Client: The target is the glutaredoxin-like protein DUF836 from Actinomycetes, with this sequence: MRTVKLTLIGKPGCHLCDDAREVIAGVRADAASRGVSTELEELDILQDPALARKYAEHIPVVQIGGKQHAIWRVDAVRLTAAIDKAARGGIFSQFVKDSPS

The starting minibinder is: SIERILRRIRDYAERILRNEAGKLSSEAFRERVLERIQKEFERIYELQSDEDDEDLRKVFRAMRSVMEARSGEEFKRQFERFLEVVKRYLESLQ

Predicted complex (target, then binder):
């Protein structure tokens, strides 16, 4: 029930963005197999000059729940951990040991 | 601070080029270098102000070119250029 919103900011023709998309797809499939729901929104800086001004040197940009997660390259292990943390609903959950409960 | 992070990156890049340049032919080694520097740039990204800083954007752009390199030779060329951009940025802060 805890759907994690992901945002990928990039552009067509960007191979770093393509690599990031592939990593994100794999992580999302793994999360789904564990019952962790995600939604992915993709933004194209070529469609919005304000996005281009803000993000052109940083793409691909990955955000989780609107919070900055990574620029340029996405690590599957780090992304998985961040999604799982976000699914638990807060930064104060850092010491939850009884997750089955 | 951004300046402290960039000084750390400069020192690391100088050590790589001085002492380990031959290893840049290895994709695994290049990936390790990129991972380490990317973590530093993520911290810089979080610290930068809302104001547009053209000199800092040049630093980000130079590093992005290193990330895009597809061969060890291109990587080394872009990495050397990146180091010069960082040095000029740091000198401008004096």
């Amino acid at each position: 029930m805890r759907t994690v919103k992901l945002t990928l900011i990039g552009k067509p023709g960007c191979h770093l963005c393509d690599d990031a998309r592939e990593v994100i797809a794999g992580v999302r499939a793994d999360a789904a197999s564990r019952g962790v729901s995600t939604e992915l929104e993709e933004l194209d800086i070529l469609q919005d000059p304000a996005l281009a001004r803000k993000y052109a040197e940083h793409i691909p940009v990955v955000q989780i729940g609107g919070k900055q997660h990574a620029i340029w390259r996405v690590d599957a292990v780090r992304l998985t951990a961040a999604i799982d943390k976000a699914a638990r609903g807060g930064i104060f959950s850092q010491f939850v040991k009884d997750s089955p409960s | 601070s951004i300046e402290r992070i960039l000084r750390r990156i400069r020192d690391y890049a100088e050590r790589i080029l001085r002492n380990e340049a031959g290893k840049l032919s290895s994709e695994a080694f290049r990936e390790r270098v990129l991972e380490r520097i990317q973590k530093e740039f993520e911290r810089i990204y979080e610290l930068q102000s809302d104001e547009d800083d053209e000199d800092l954007r040049k630093v980000f752009r130079a590093m992005r070119s290193v990330m895009e390199a597809r061969s060890g030779e291109e990587f080394k060329r872009q990495f050397e250029r990146f180091l010069e951009v960082v040095k000029r940025y740091l000198e401008s802060l004096q």

Consultant: Every structure and binding outcome here is computed, and none is measured.

Client: What happens when the first step changes binder Met67 to Phe?

Consultant: It is predicted to strengthen binding. Met67, in helix 3, rests against target Trp72 and Arg73. Phe keeps both and also reaches target Leu16, so a broad, nonpolar ring seems to fill this spot better. Binder Glu42 also gains a hydrogen bond to the target's Ile71 backbone, and binder Arg57 settles against target Glu57. Phe67 joins the parent sequence, the best design so far.

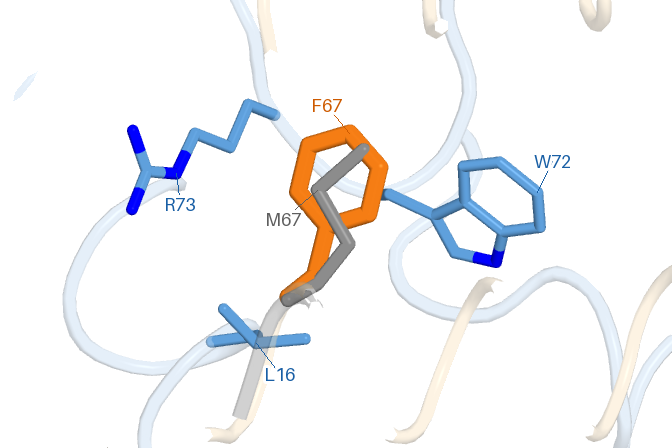
Met67 to Phe beside target Leu16, Trp72 and Arg73, with the old side chain gray, the new one orange and target residues blue. Only one of the repeated predictions is pictured each time, with dashes for its possible hydrogen bonds; some don't hold up in repeat predictions, and the text doesn't count them.

Client: And binder Phe60 to Glu?

Consultant: That is predicted to bind worse, so Phe stays. From helix 3, its ring covers target His58, Ile71 and Trp72. Glu hydrogen-bonds to His58 but leaves the other two, and binder Glu42 and Tyr45 lose their contacts with Ile71. A polar bond seems a poor trade for that nonpolar cover.

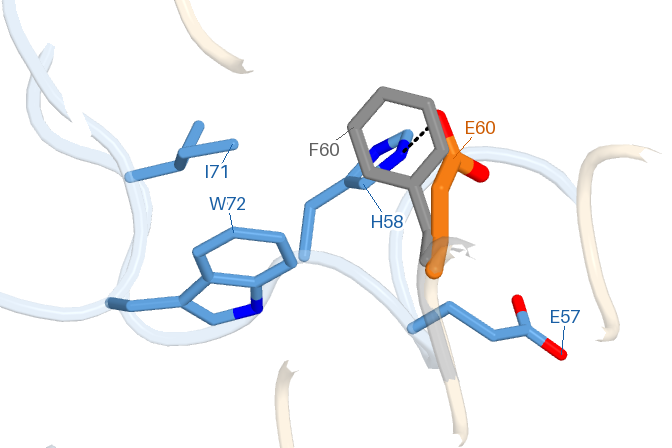
Phe60 to Glu, with target His58, Ile71 and Trp72.

Client: What about binder Arg64 to Lys?

Consultant: Predicted binding is about the same. Lys lies along target Glu57, Ile59 and Trp72 as Arg does, but lacks its hydrogen bond to the Ile59 backbone. A long, positive side chain may be enough at this helix 3 position. The parent sequence keeps Arg.

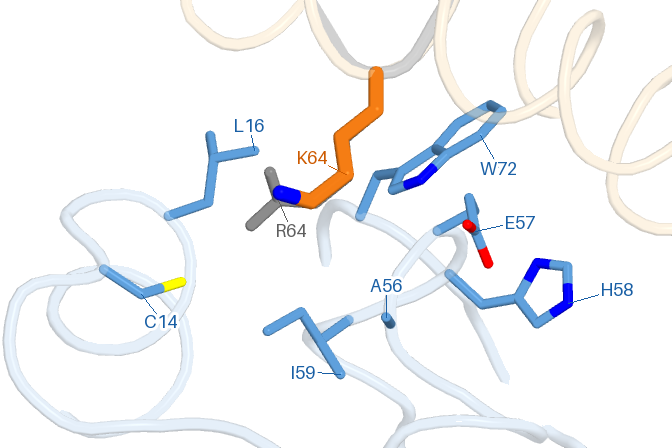
Arg64 to Lys, with target Glu57, Ile59 and Trp72.

Client: Suppose the binder takes Glu31 to Asn together with Ile44 to Val.

Consultant: The pair comes out ahead in the prediction, and both helix 2 edits enter the parent sequence. At position 31, a salt bridge to target Arg73 becomes a neutral hydrogen bond. Neither Ile44 nor Val has a lasting target contact, and binder Glu42 stops touching target Ala70. These contacts don't explain the gain, and neither edit can be credited alone.

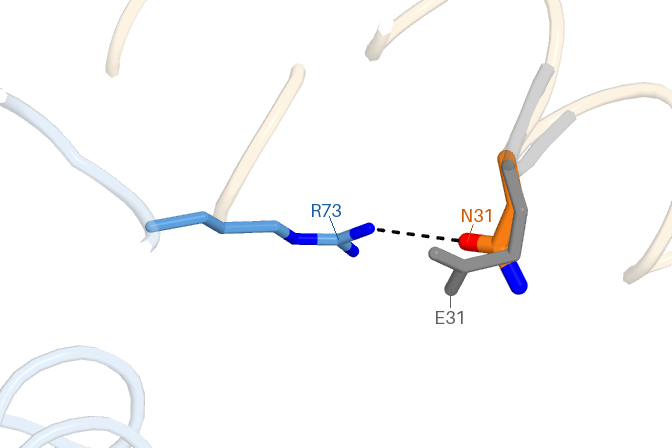
Glu31 to Asn, with target Arg73.

Client: How do binder Lys39 to Arg and Asp55 to Gly fare?

Consultant: They make no real difference to the prediction and are not kept. In helix 2, Arg39 reaches target Arg78, which Lys does not, but this brings positive charges together, perhaps cancelling any benefit. Position 55, in helix 3, makes no stable contact either way.

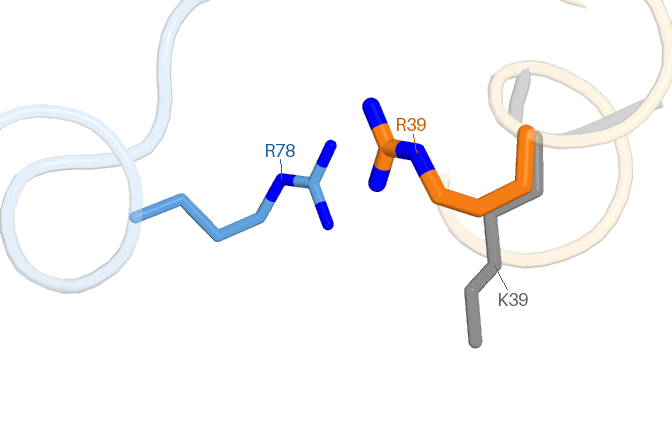
Lys39 to Arg, with target Arg78.

Client: What does binder Met63 to Phe do?

Consultant: It is computed to be strongly unfavorable, so Met remains. Both side chains touch target Trp72 from helix 3, but with Phe, binder Glu42, Arg57 and Glu68 lose contacts with target Ile71, Glu57 and His15, respectively. Such scattered losses suggest that the rigid ring shifts the binder where flexible Met fits.

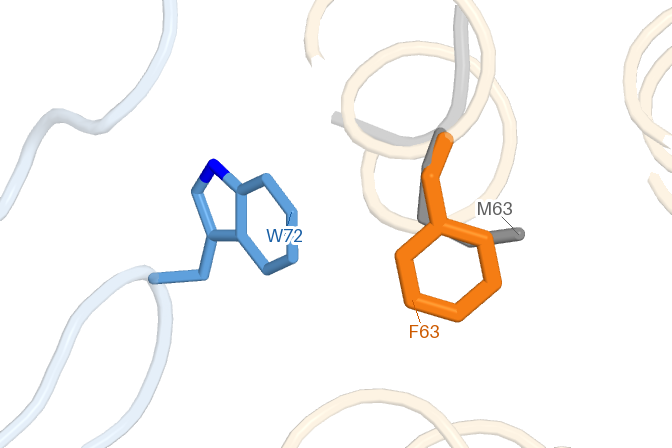
Met63 to Phe, with target Trp72.

Client: And binder Arg57 to Glu with Phe60 to Gly?

Consultant: This step is predicted to bind far worse and is dropped. Binder position 57 now sets a negative charge beside the target's Glu57. Gly60 only grazes target Glu57 and Trp72, giving up the ring's packing, and binder Glu42 loses its bond to target Ile71. Repulsion and lost packing could both contribute, as could Gly loosening helix 3.

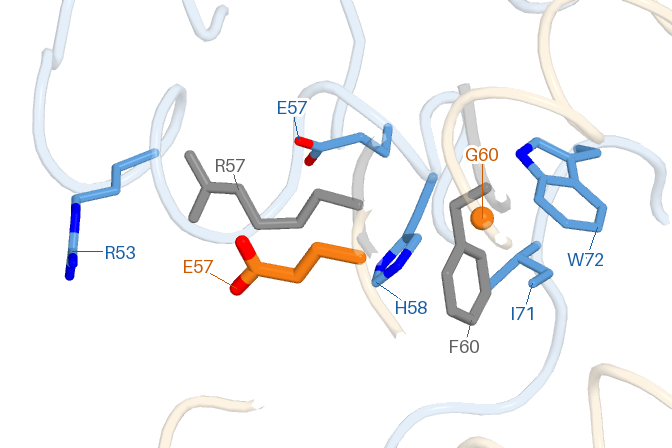
Arg57 to Glu and Phe60 to Gly, with target Glu57, His58, Ile71 and Trp72.

Client: What comes of binder Met63 to Tyr plus Leu83 to Lys?

Consultant: They come out far behind in the prediction and are discarded. The complex has no reliable modelled arrangement, so new contacts can't be read. Tyr may crowd target Trp72 where Met fits, as Phe seems to. Leu83, in helix 4, has no regular target contact, but a charge there might disturb the binder's fold.

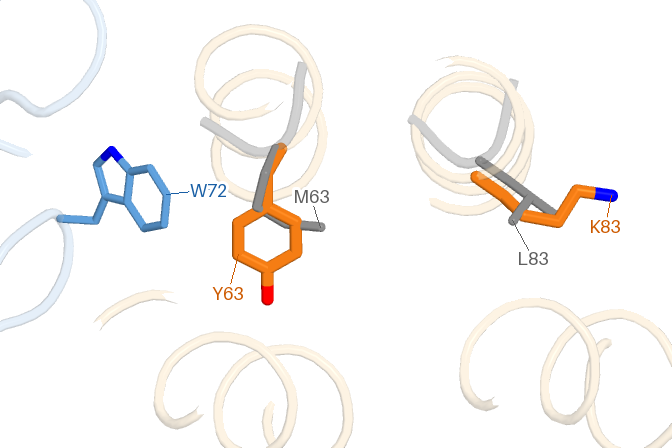
Met63 to Tyr and Leu83 to Lys, with target Trp72.

Client: How about binder Ile9 to Val and Glu40 to Ala?

Consultant: The prediction hardly moves, and the parent sequence stands. These positions, in helices 1 and 2, don't engage the target before or after, which probably explains why trimming them matters little.

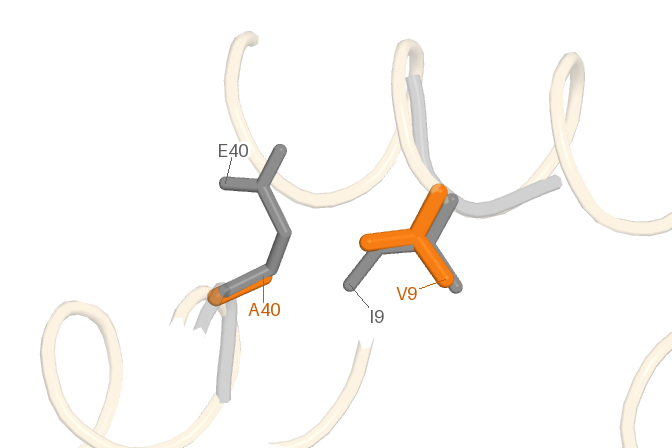
Ile9 to Val and Glu40 to Ala, with no target residue near enough to show.

Client: And binder Glu35 to Ala alongside Glu40 to Ala?

Consultant: Predicted binding stays level, so neither is adopted. Both helix 2 positions lack lasting target contacts as Glu or Ala, and their charges appear dispensable. Binder Glu42 picks up packing against target Ile71, to no evident benefit.

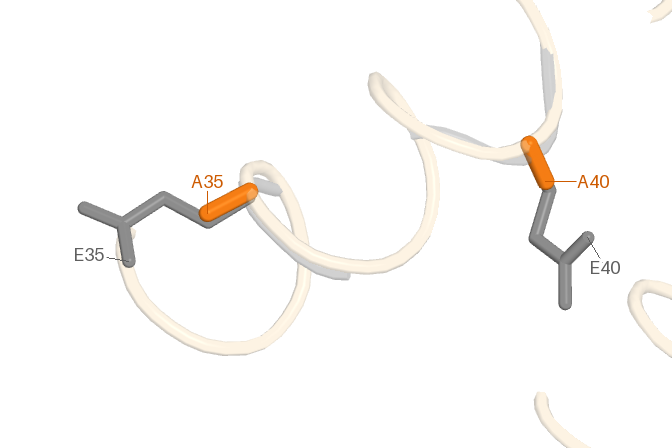
Glu35 to Ala and Glu40 to Ala, with no target residue within drawing range.

Client: What if binder Lys39 to Arg comes with Phe41 to Met?

Consultant: That is computed to be roughly neutral and is not carried forward. Met41 takes over Phe's contact with target Trp72 from helix 2, plausibly because it is long and nonpolar. Arg39 again meets the like-charged target Arg78. Binder Glu42 gains packing on target Ile71, while binder Glu68 loses its backbone hydrogen bond to target His15.

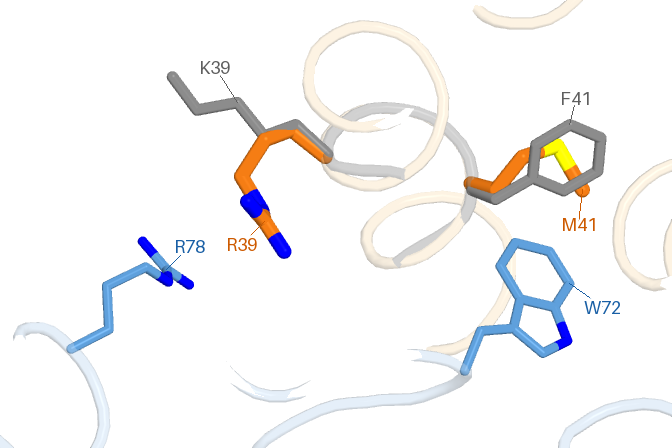
Lys39 to Arg and Phe41 to Met, with target Trp72 and Arg78.

Client: What about binder Glu42 to Asp and Arg57 to Ala?

Consultant: Together they are predicted to weaken binding, and both are left out. The shorter Asp, in helix 2, still bonds to the target's Ile71 backbone but loses the salt bridge to Arg78. Ala57 scarcely reaches target Glu57, where Arg packs. Binder Gln38 gains packing on target Arg73, but losing contact between opposite charges at either site may outweigh it.

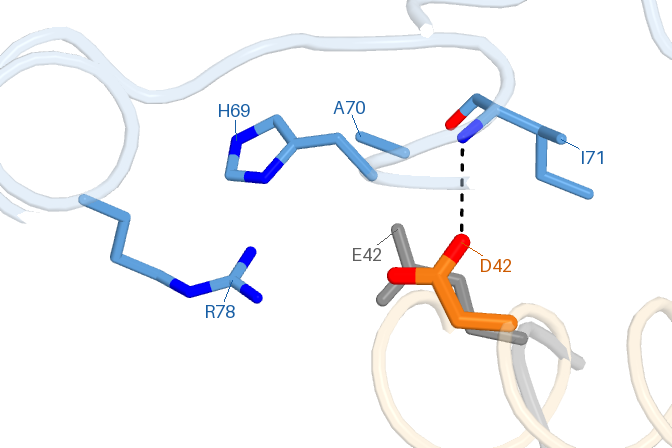
Glu42 to Asp, with target Ile71 and Arg78.

Client: How does binder Arg64 to Tyr do?

Consultant: It comes out behind in the prediction, so Arg stays. Tyr keeps Arg's contacts with target Leu16, Ile59 and Trp72, but loses Glu57 and the Ile59 backbone bond. Binder Glu68 also leaves target Leu16. Since Lys does without that bond, the likelier cause is losing a flexible, positive side chain beside target Glu57.

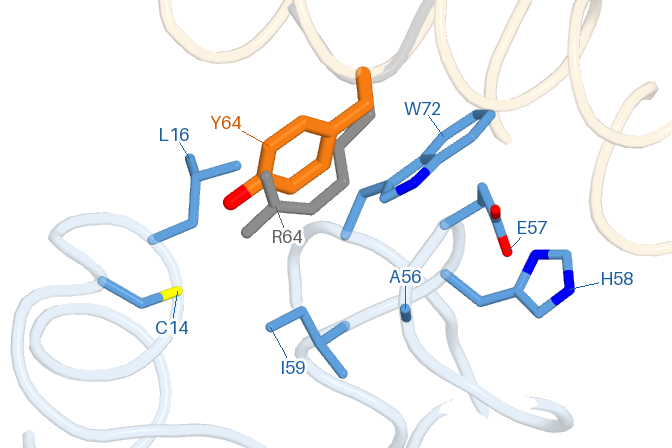
Arg64 to Tyr, with target Leu16, Glu57, Ile59 and Trp72.

Client: And binder Leu34 to Phe with Arg70 to Glu?

Consultant: The pair is computed to be highly unfavorable and is set aside. Leu34, in helix 2, only brushes target Arg73, whereas Phe presses against both Trp72 and Arg73. In a binder loop, Arg70 rests on target His15, and Glu loses that contact. The cause could be this loss, crowding by the new ring, or both.

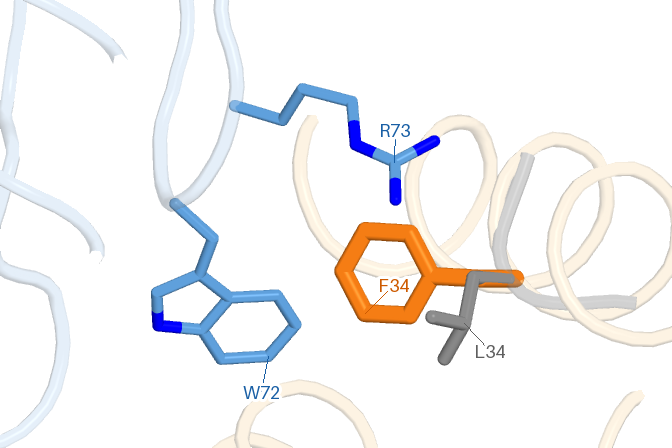
Leu34 to Phe, with target Trp72 and Arg73.

Client: What does binder Phe41 to Leu give?

Consultant: It is predicted to bind worse, and Phe is retained. Leu still touches target Trp72, and binder Glu42 gains packing on target Ile71, so the contacts alone don't account for it. Given that Met is tolerated in its paired step, branched Leu may have the wrong shape or reach.

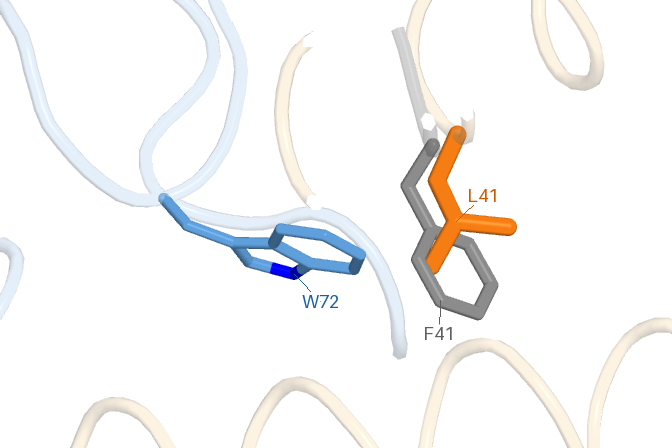
Phe41 to Leu, with target Trp72.

Client: What about binder Asp55 to Gly alone?

Consultant: The prediction is essentially unchanged. Neither residue holds on to the target, and helix 3 appears to tolerate Gly here. The parent sequence keeps Asp.

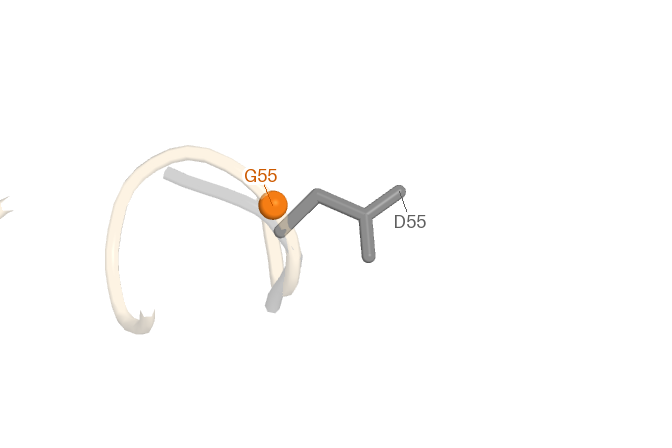
Asp55 to Gly, with no target residue close enough to draw.

Client: And binder Lys39 to Arg by itself?

Consultant: It is computed to be neutral as well, so Lys stays. Arg again adds contact with target Arg78, and the repulsion between like charges may offset it.

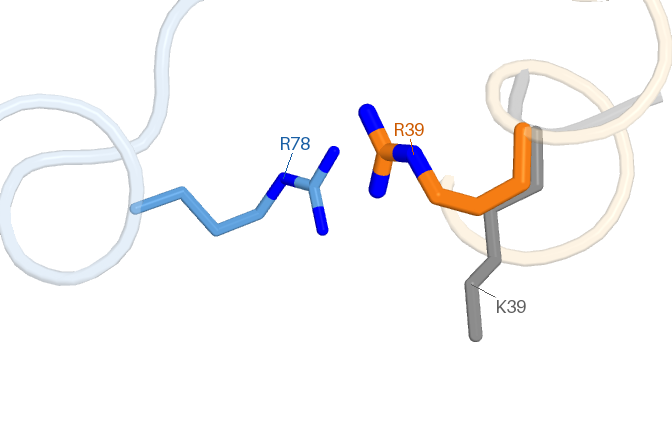
Lys39 to Arg, next to target Arg78.

Client: How do binder Ser1 to Gly and Gln38 to Asp turn out?

Consultant: They are predicted to weaken binding and are not adopted. Position 1, at the chain's tip, has no settled target contact either way. Gln38, in helix 2, hydrogen-bonds to the backbone of target Ile71 and Arg73. Asp loses those bonds and only skims the surface, and binder Glu42 loses its Ile71 bond too. The shorter side chain at 38 is the likelier cause, though this step doesn't isolate it.

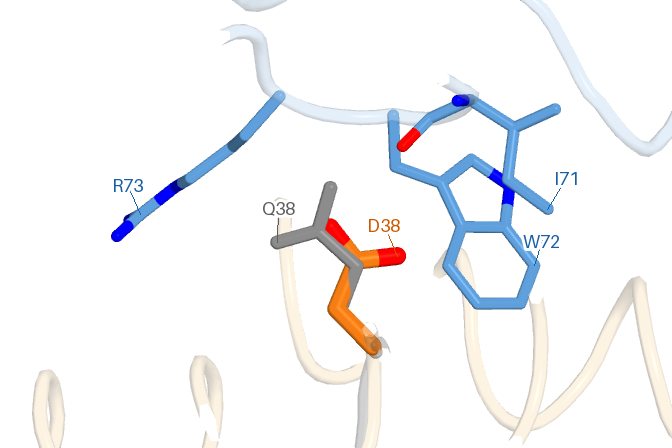
Gln38 to Asp, with target Ile71, Trp72 and Arg73.

Client: What happens with binder Phe67 to His?

Consultant: It comes out behind in the prediction, so Phe stays. His touches the same target Leu16, Trp72 and Arg73, but binder Glu42 loses its bond to target Ile71. The smaller, more polar ring probably suits this largely nonpolar spot less well.

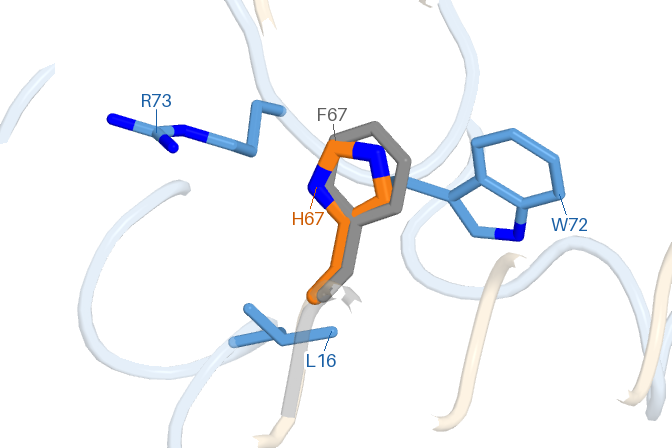
Phe67 to His, with target Leu16, Trp72 and Arg73.

Client: Which design is best overall?

Consultant: The one carrying Met67 to Phe, Glu31 to Asn and Ile44 to Val. It is predicted to bind far better than the start, with a confidently modelled interface. Its sequence is: SIERILRRIRDYAERILRNEAGKLSSEAFRNRVLERIQKEFERVYELQSDEDDEDLRKVFRAMRSVFEARSGEEFKRQFERFLEVVKRYLESLQ

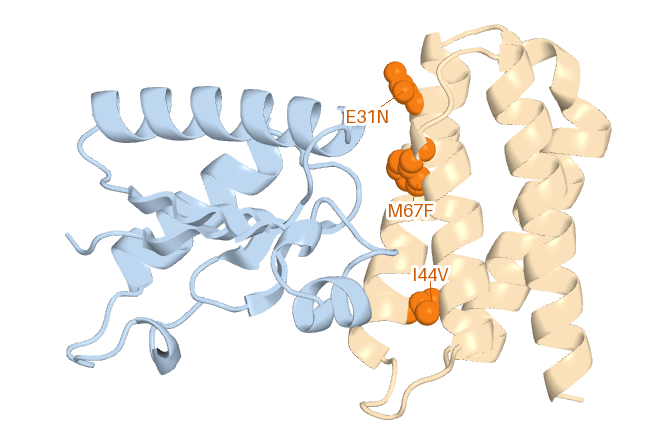
The whole final complex, with the target pale blue, the binder pale orange and side chains that differ from the start as orange spheres.

Client: So what does this target want from a binder?

Consultant: The predictions favor nonpolar packing around target Trp72, supplied by binder helices 2 and 3. That means Phe at 60 and 67, flexible Met at 63, and Phe or possibly Met at 41.

Around that center, they favor polar side chains with enough reach: binder Gln38 for the backbone of target Ile71 and Arg73, Glu42 for target Ile71 and Arg78, and Arg or Lys at 64 beside target Glu57. Binder Arg57 near target Glu57, Arg70 on target His15, and Asn31 at target Arg73 with its companion Val44 also belong to the favored design. The evidence for 31, 38, 42, 44, 57 and 70 comes only from paired edits.

In the binder, the predictions argue against aromatic rings at 63, Glu or Gly at 60, His at 67, Leu at 41 and Tyr at 64. More tentatively, they disfavor shortening 38 or 42, placing an acid beside target Glu57, and combining Phe34 with Glu70.